The surface that this binder covered was a patch of loops, where exposed aromatic side chains lay beside a cluster of arginines and aspartates. It belonged to a fibronectin type III domain-containing protein from Actinomadura, and the binder was a helical minibinder of 76 residues. The structures and binding effects described here, however plausible, were all computed rather than measured.

Target sequence: MAVTTDTGKPESIAKPNVEKPDGTSGTVEVTWTQTWDRDNRNLTYEVILDAETVVHSVEAGSRFWDLRTMTYTDTGLAPGTVHTYSIRAVDPFGNGNWSAQSDPVSG

Starting binder: MRAQIEAYLRKMEGEGVNYADERELLRRILAAGGPITADDARKIRLFARLRDGLPPHLDRDRRALAEAILAEYRAQ

This is the structural model for those sequences.
């Protein structure tokens, strides 16, 4: 057998967009575009607060020609605090790719 | 172009790789039987740029196939 199949990590994923829905205090709407993995249609997306805390995790499938927008609304942020968000896309084997940090947003 | 798509699909099967979305795209183009659509051309451009996997000759064939399909699209 000359072929060795190796599960690669998901393709790169852009930083999420962040905004406050209608000025709601303590709430941030986090929006990102799916990535894809040639070997694994279903990926887990971890929403990461301040490069440290996973505040949300969701599984979704994607196709390399059909990358959809996903949204998560984070709550409970202290008013006036400044935060960034990032997304980690993880395949079923634990291989991940991280986005850059979002623009800063206030709680 | 049809024979080249069929040959590539058989090669994927023979090599033991199972890239389901690639199969689905190529089989749809075969089944359509008509002119290549702009939407399928868009998808084939993405197919051409997929990260190389295994084995290297299959990826060379992938890129050559994508180029052949796009050349036919442009000539329509």
């Amino acid at each position: 057998m000359a072929v060795t199949t190796d599960t690669g990590k998901p393709e790169s994923i852009a930083k999420p967009n962040v905004e406050k829905p209608d000025g709601t205090s303590g709430t941030v709407e986090v929006t990102w575009t799916q990535t894809w993995d040639r070997d694994n249609r279903n990926l887990t997306y971890e929403v990461i607060l301040d490069a440290e805390t996973v505040v949300h995790s969701v599984e979704a499938g994607s196709r390399f020609w059909d990358l959809r927008t996903m949204t998560y609304t984070d709550t409970g942020l202290a008013p006036g605090t400044v935060h960034t968000y990032s997304i980690r896309a993880v395949d079923p084997f634990g291989n991940g790719n991280w986005s850059a940090q979002s623009d800063p947003v206030s709680g | 172009m049809r024979a080249q798509i069929e040959a590539y699909l058989r090669k994927m099967e023979g090599e033991g790789v199972n890239y389901a979305d690639e199969r689905e795209l190529l089989r749809r183009i075969l089944a359509a039987g008509g002119p290549i659509t702009a939407d399928d051309a868009r998808k084939i451009r993405l197919f051409a740029r997929l990260r190389d996997g295994l084995p290297p000759h299959l990826d060379r064939d992938r890129r050559a196939l994508a180029e052949a399909i796009l050349a036919e699209y442009r000539a329509q």

In the starting design, which served as the first lead, binder residues L25, K43, L46, F47 and L50 gathered around the target's W36, F64 and W65. The binder's acidic D21, E22, E24 and D59 formed salt bridges with the target's R38, R41 and R63. All substitutions were made in the binder.

Consider R42→V, K43→Q and P55→Y, made together. Relative to the start, predicted affinity was greatly lowered. R42 had hydrogen-bonded to the backbone of target W65 and K43 had rested against that residue, while P55 had no lasting contact. The mutant could not be placed reliably. Disturbing both helix 3 contacts was a plausible cause, but no single substitution could be blamed.

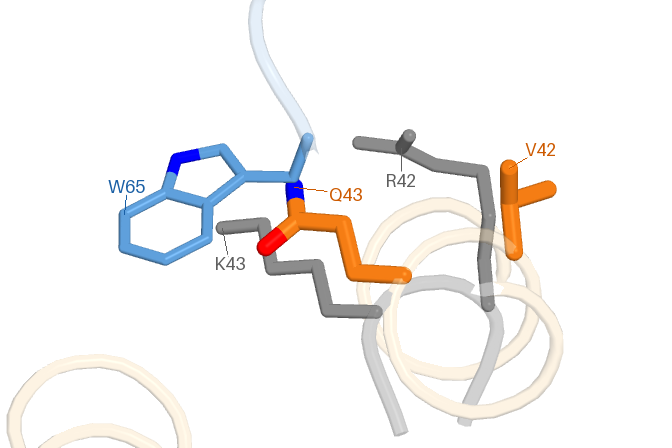
K43→Q and R42→V are shown near target W65, with old side chains in gray, new ones in orange and target residues in blue. Only one of the repeated predictions is pictured each time, with dashes for its possible hydrogen bonds; a bond that most other predictions lack is treated as absent in the text.

A single change was made to the starting binder, K43→M, and the predicted outcome was a steep decline in binding. No dependable bound arrangement emerged. Methionine resembles lysine in length but lacks its charge, which suggested that the contact with target W65 involved the attraction of a cation to an aromatic ring.

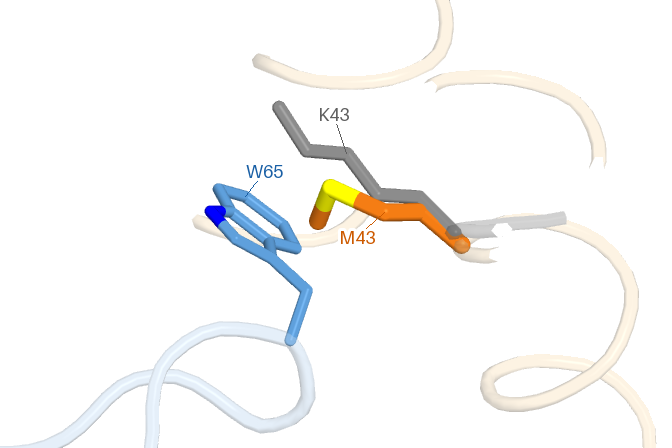
K43→M is shown beside target W65, with the mutant laid onto the earlier pose.

In summary, A20→G, L25→N and L54→M together were a large predicted setback. A20 had only grazed target R41 and L54 had no steady partner, whereas L25, in helix 2, had lain against target F64 and W65. The binder's placement became uncertain. A polar asparagine may have suited those rings poorly, and glycine may have loosened the helix, but the effects were not separated.

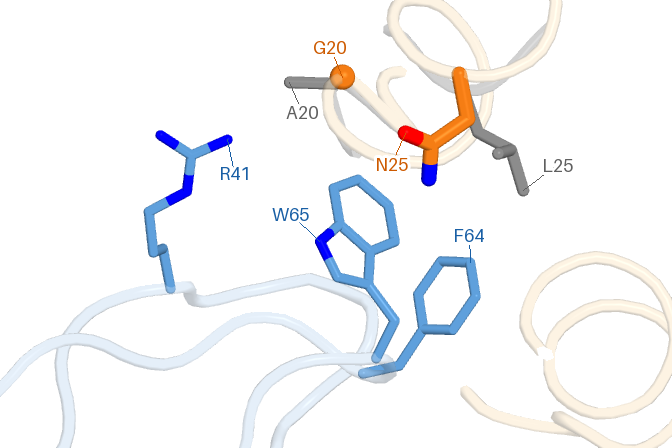
L25→N and A20→G are shown with target R41, F64 and W65, with the mutant laid onto the earlier pose.

Following D21→E, the complex was predicted to be less stable. D21, in helix 2, had formed salt bridges with target R41 and R63 while fitting against R63, F64 and W65. Glutamate kept the charge, yet gave no trustworthy pose. Perhaps this site could not accommodate a carboxylate held one carbon farther out.

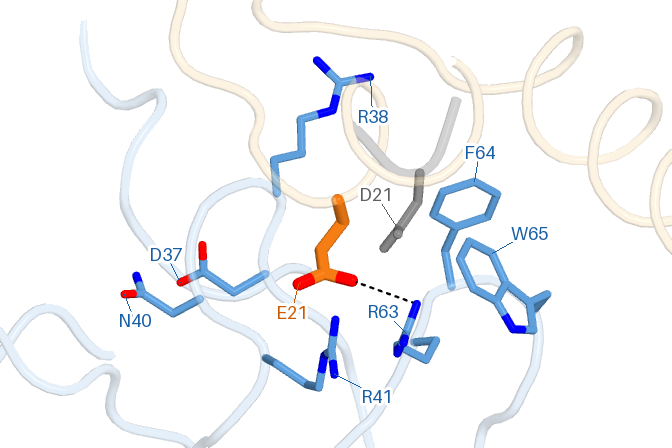
D21→E is shown among target R38, R41, R63, F64, W65 and their neighbours.

Consider next L54→F, which raised the predicted affinity. The leucine, in a binder loop, had made no steady contact, and phenylalanine only brushed target T7. Elsewhere, binder D21 gained a hydrogen bond to the backbone of target F64, and binder E24 gained a salt bridge with target R41 and packing against R63. The benefit therefore seemed indirect. This mutant became the current lead.

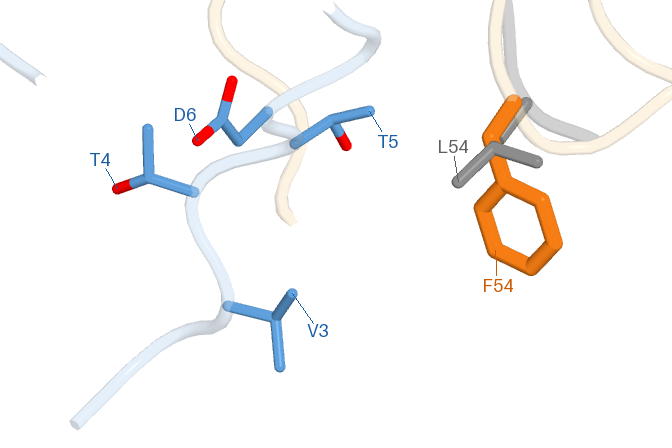
L54→F is shown with target V3, T4, T5 and D6.

The change Y19→N brought a decline in predicted binding. Like the tyrosine, asparagine at this loop position touched target R38, and it added a hydrogen bond to that residue's backbone. Binder F54 also reached R38. However, binder D21 lost its bond to target F64, and binder E24 lost its packing against target R63 and W65. Those losses apparently outweighed the gains.

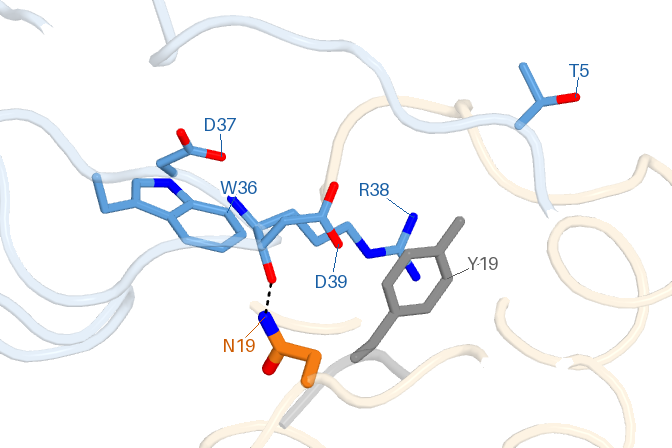
Y19→N is shown near target T5, W36, D37, R38 and D39.

Taken together, E22→Q, E24→R and R42→K amounted to a severe predicted setback. E22 had paired with target R38, E24 with target R41 and R63, and R42 had bonded to the backbone of target W65. The mutant had no convincing docked position. Removing two acids and adding an arginine probably spoiled the charge match, although the share of each substitution remained unknown.

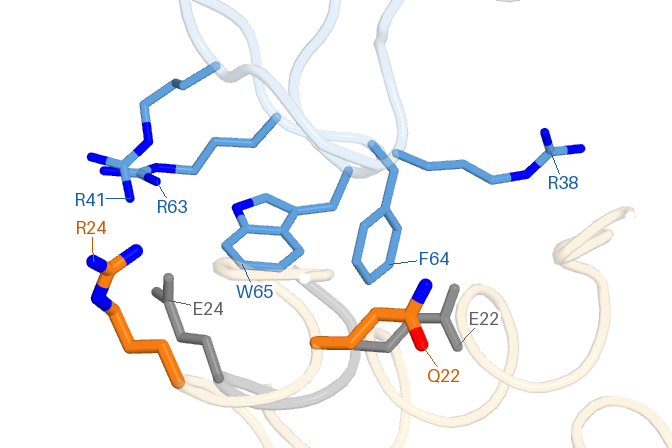
E24→R and E22→Q are shown with target R38, R41, R63, F64 and W65.

Following D21→L, the modelled complex was more stable. Leucine gave up the salt bridges to target R41 and R63, but nestled among target W36, D37, R38, R41, R63 and F64, and its backbone hydrogen-bonded to that of R38. Binder N18 and Y19 gained hydrogen bonds to target D39, and binder A20 a backbone bond with target R38, although binder D59 lost its salt bridge. The aromatic rings and the hydrocarbon stems of the arginines seemed to form a pocket better suited to a nonpolar side chain than to either acid. The current lead now carried D21→L and L54→F.

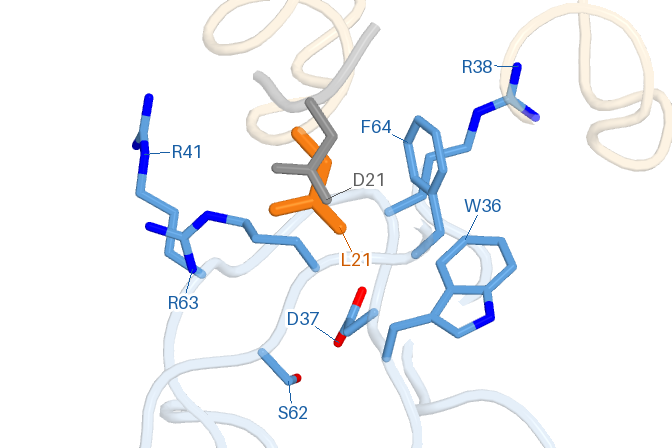
D21→L is shown among target W36, D37, R38, R41, S62, R63 and F64.

Consider A20→E, which left predicted affinity about level with the current lead. This helix 2 position kept its backbone bond with target R38, but traded contact with target D39 for packing and a hydrogen bond at target R41. Binder N18 and Y19 lost their bonds to D39, and binder R28 came near the similarly charged target R63. Gains and losses appeared to cancel, and the substitution was not kept.

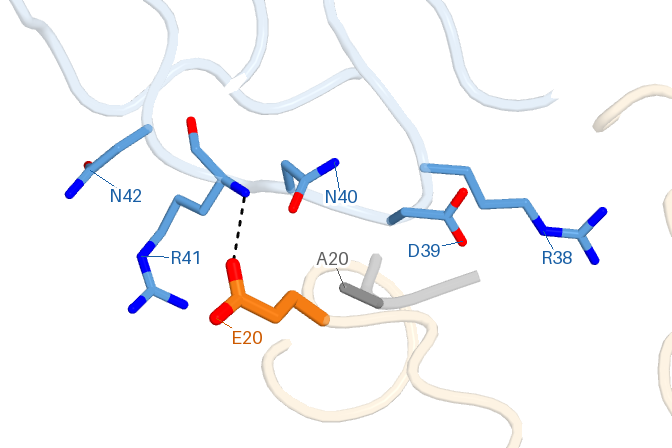
A20→E is shown with target R38, D39, N40, R41 and N42.

When the binder received K43→Y, the outcome was a sharp decline in predicted binding. Tyrosine still lay against target W65, but binder N18, Y19 and A20 lost contacts with target D39. As with methionine, the missing charge may have mattered, and the bulky ring may also have disturbed the fit farther away.

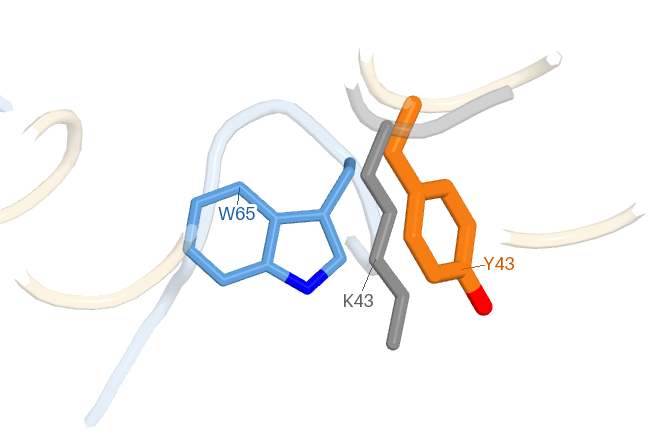
K43→Y is shown beside target W65.

The combination of N18→L, E22→D and F54→P was, in sum, a predicted improvement. Loop residue 18 lost its hydrogen bond and now only skimmed target D39. D22 kept the salt bridge to target R38, and neither F54, by this stage, nor P54 had a steady contact. Binder D52 gained a salt bridge with target R38, while binder R51 lost one with target E11. The added pairing may have helped, but no one substitution could be credited. All three passed into the current lead.

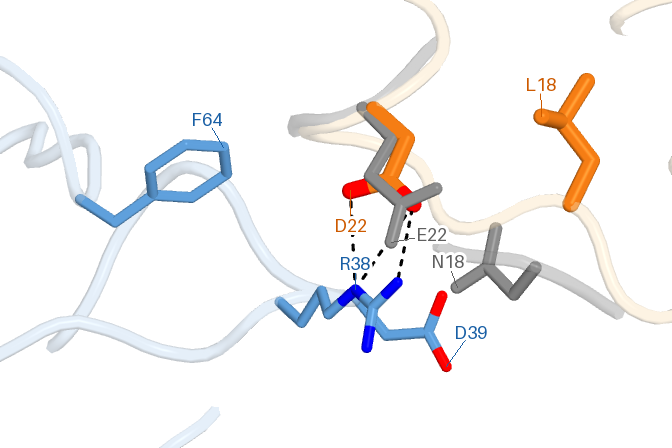
E22→D and N18→L are shown with target R38, D39 and F64.

Following L46→F, the complex was computed to be less stable. Both side chains reached from helix 3 to target F64 and W65, so the contacts did not explain the result. The larger, stiffer ring may simply have fitted less well.

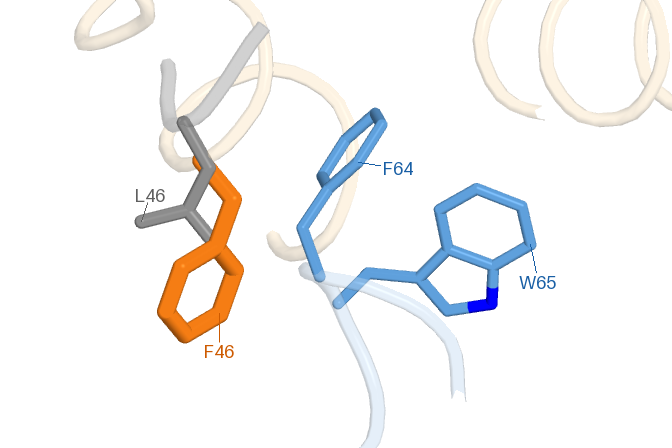
L46→F is shown against target F64 and W65.

Consider K43→L, which left predicted affinity far below that of the current lead. Lysine had leaned on target W65, whereas the leucine mutant could not be docked with confidence. Methionine, tyrosine and leucine had now each fared badly alone, strengthening the inference that hydrophobic contact could not replace lysine's flexible, charged side chain.

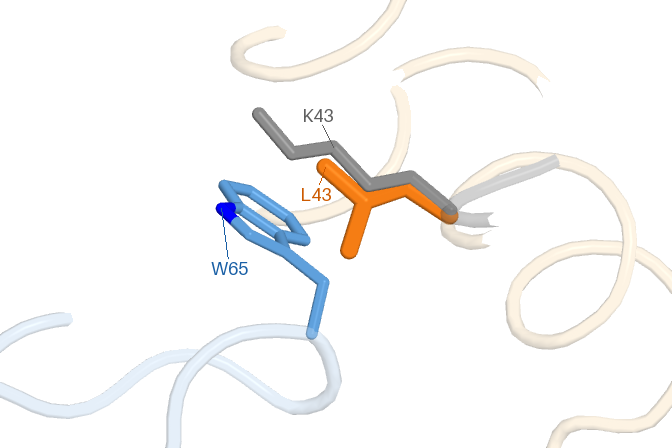
K43→L is shown beside target W65, with the mutant laid onto the earlier pose.

Another change, Y19→R, produced a large decline in modelled binding. Tyrosine had rested against target R38 and D39, and with arginine no reliable complex was found. Repulsion from R38 was one possible reason, and loss of the ring's broad packing surface was another.

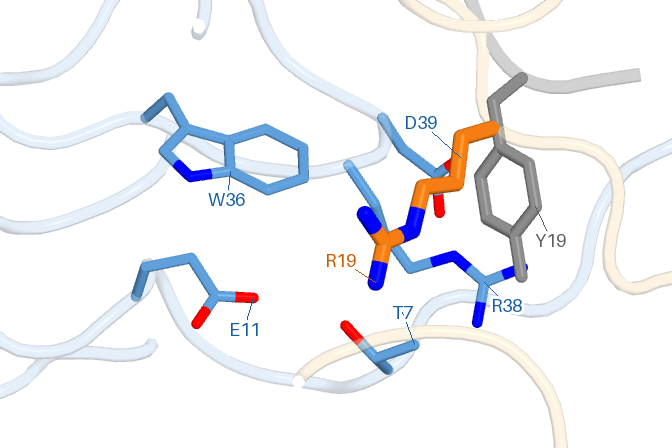
Y19→R is shown with target T7, E11, W36, R38 and D39.

The verdict on Y19→E was a major predicted setback. Glutamate could in principle have paired with target R38, yet the binding mode became uncertain. Since neutral, positive and negative replacements had all done worse, the aromatic ring lying against target R38 and D39 was probably what counted.

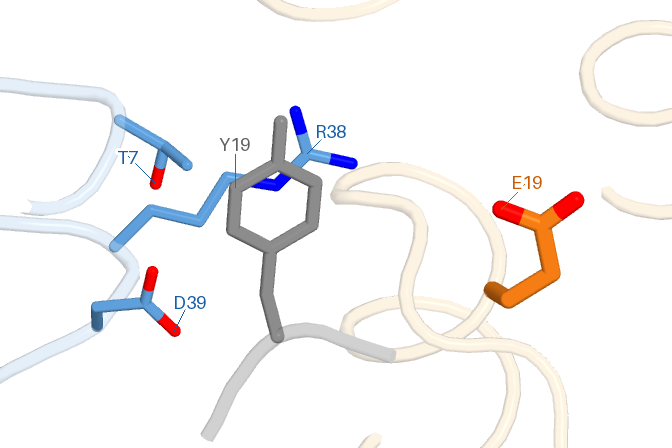
Y19→E is shown with target T7, R38 and D39, with the mutant laid onto the earlier pose.

After D52→Y, the predicted stability of the complex fell. The aspartate, in a binder loop, had formed a salt bridge with target R38, whereas tyrosine offered it only a backbone hydrogen bond. That neutral interaction seemed a poor exchange for a charge pair.

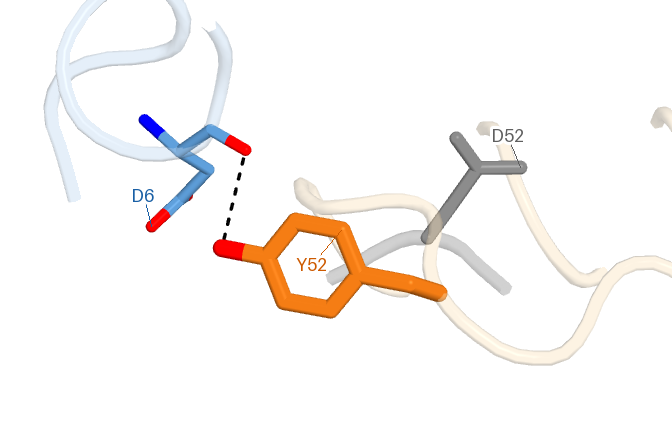
D52→Y is shown near target D6, with the old binder laid onto the new pose.

Consider D22→Y, which greatly lowered the expected affinity. The substitution removed the helix 2 acid that paired with target R38, and no credible pose remained. Either the lost charge or the added bulk could have been responsible.

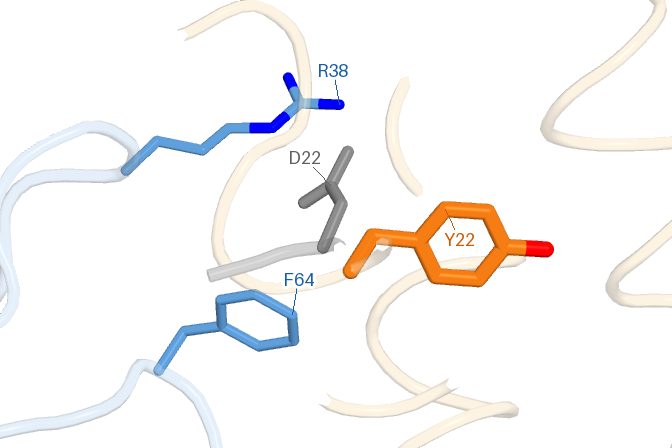
D22→Y is shown with target R38 and F64, with the mutant laid onto the earlier pose.

With the change D22→W, predicted binding declined steeply. Tryptophan could not form aspartate's salt bridge to target R38, and the binder's position was again unresolved. Both glutamate and aspartate had supported that bridge, so the site appeared to prefer an acid to a large neutral ring.

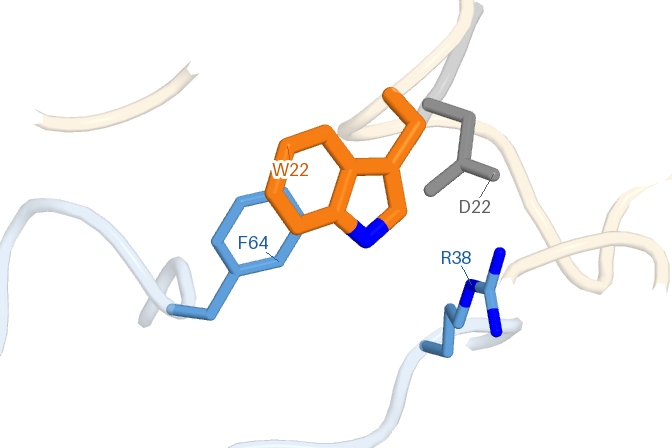
D22→W is shown with target R38 and F64, with the mutant laid onto the earlier pose.

For A20→G, the prediction was a large setback. Glycine kept a backbone hydrogen bond to target D39, but lost alanine's packing there and its backbone bond with target R38. The binder shifted, and its E24 lost the salt bridge with target R41. Because glutamate had been tolerated here, glycine's flexibility near the start of helix 2 was a likely cause.

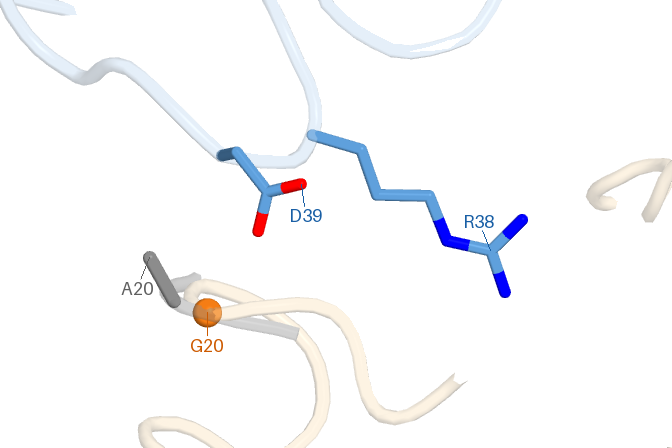
A20→G is shown with target R38 and D39.

The best design overall carried N18→L, D21→L, E22→D and L54→P, the last by way of phenylalanine. It was predicted to bind far better than the start, and its interface was modelled with confidence.

Final binder: MRAQIEAYLRKMEGEGVLYALDRELLRRILAAGGPITADDARKIRLFARLRDGPPPHLDRDRRALAEAILAEYRAQ

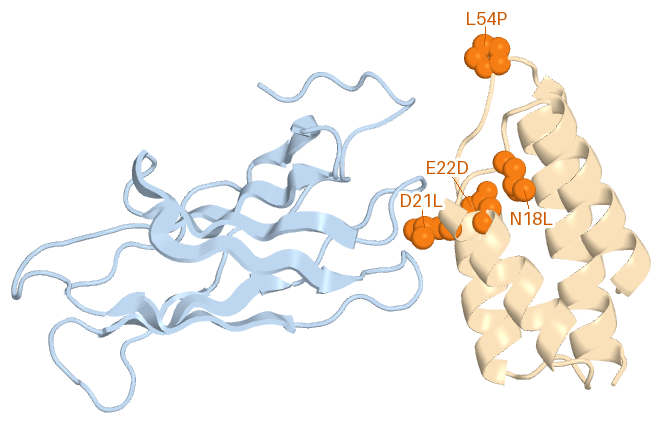
The whole final complex is shown with the target in pale blue, the binder in pale orange and the side chains that differ from the start as orange spheres.

Against this target, the predictions favored a binder that covered the aromatic residues with nonpolar side chains and set acids beside the arginines. Binder L25, L46, F47 and L50 covered the patch formed by target W36, F64 and W65, while binder R42 and K43 held W65. Leucine was preferred to an acid at binder position 21, despite the nearby positive charges. Next to it, the models favored tyrosine at 19 and a residue other than glycine at 20, where the binder's backbone met that of target R38. Acids were favored at binder positions 22 and 52, facing target R38, and probably at 24, facing target R41 and R63. The predictions argued against uncharged replacements for K43, against asparagine or charged residues at 19, and against aromatic rings at 22, 46 or 52.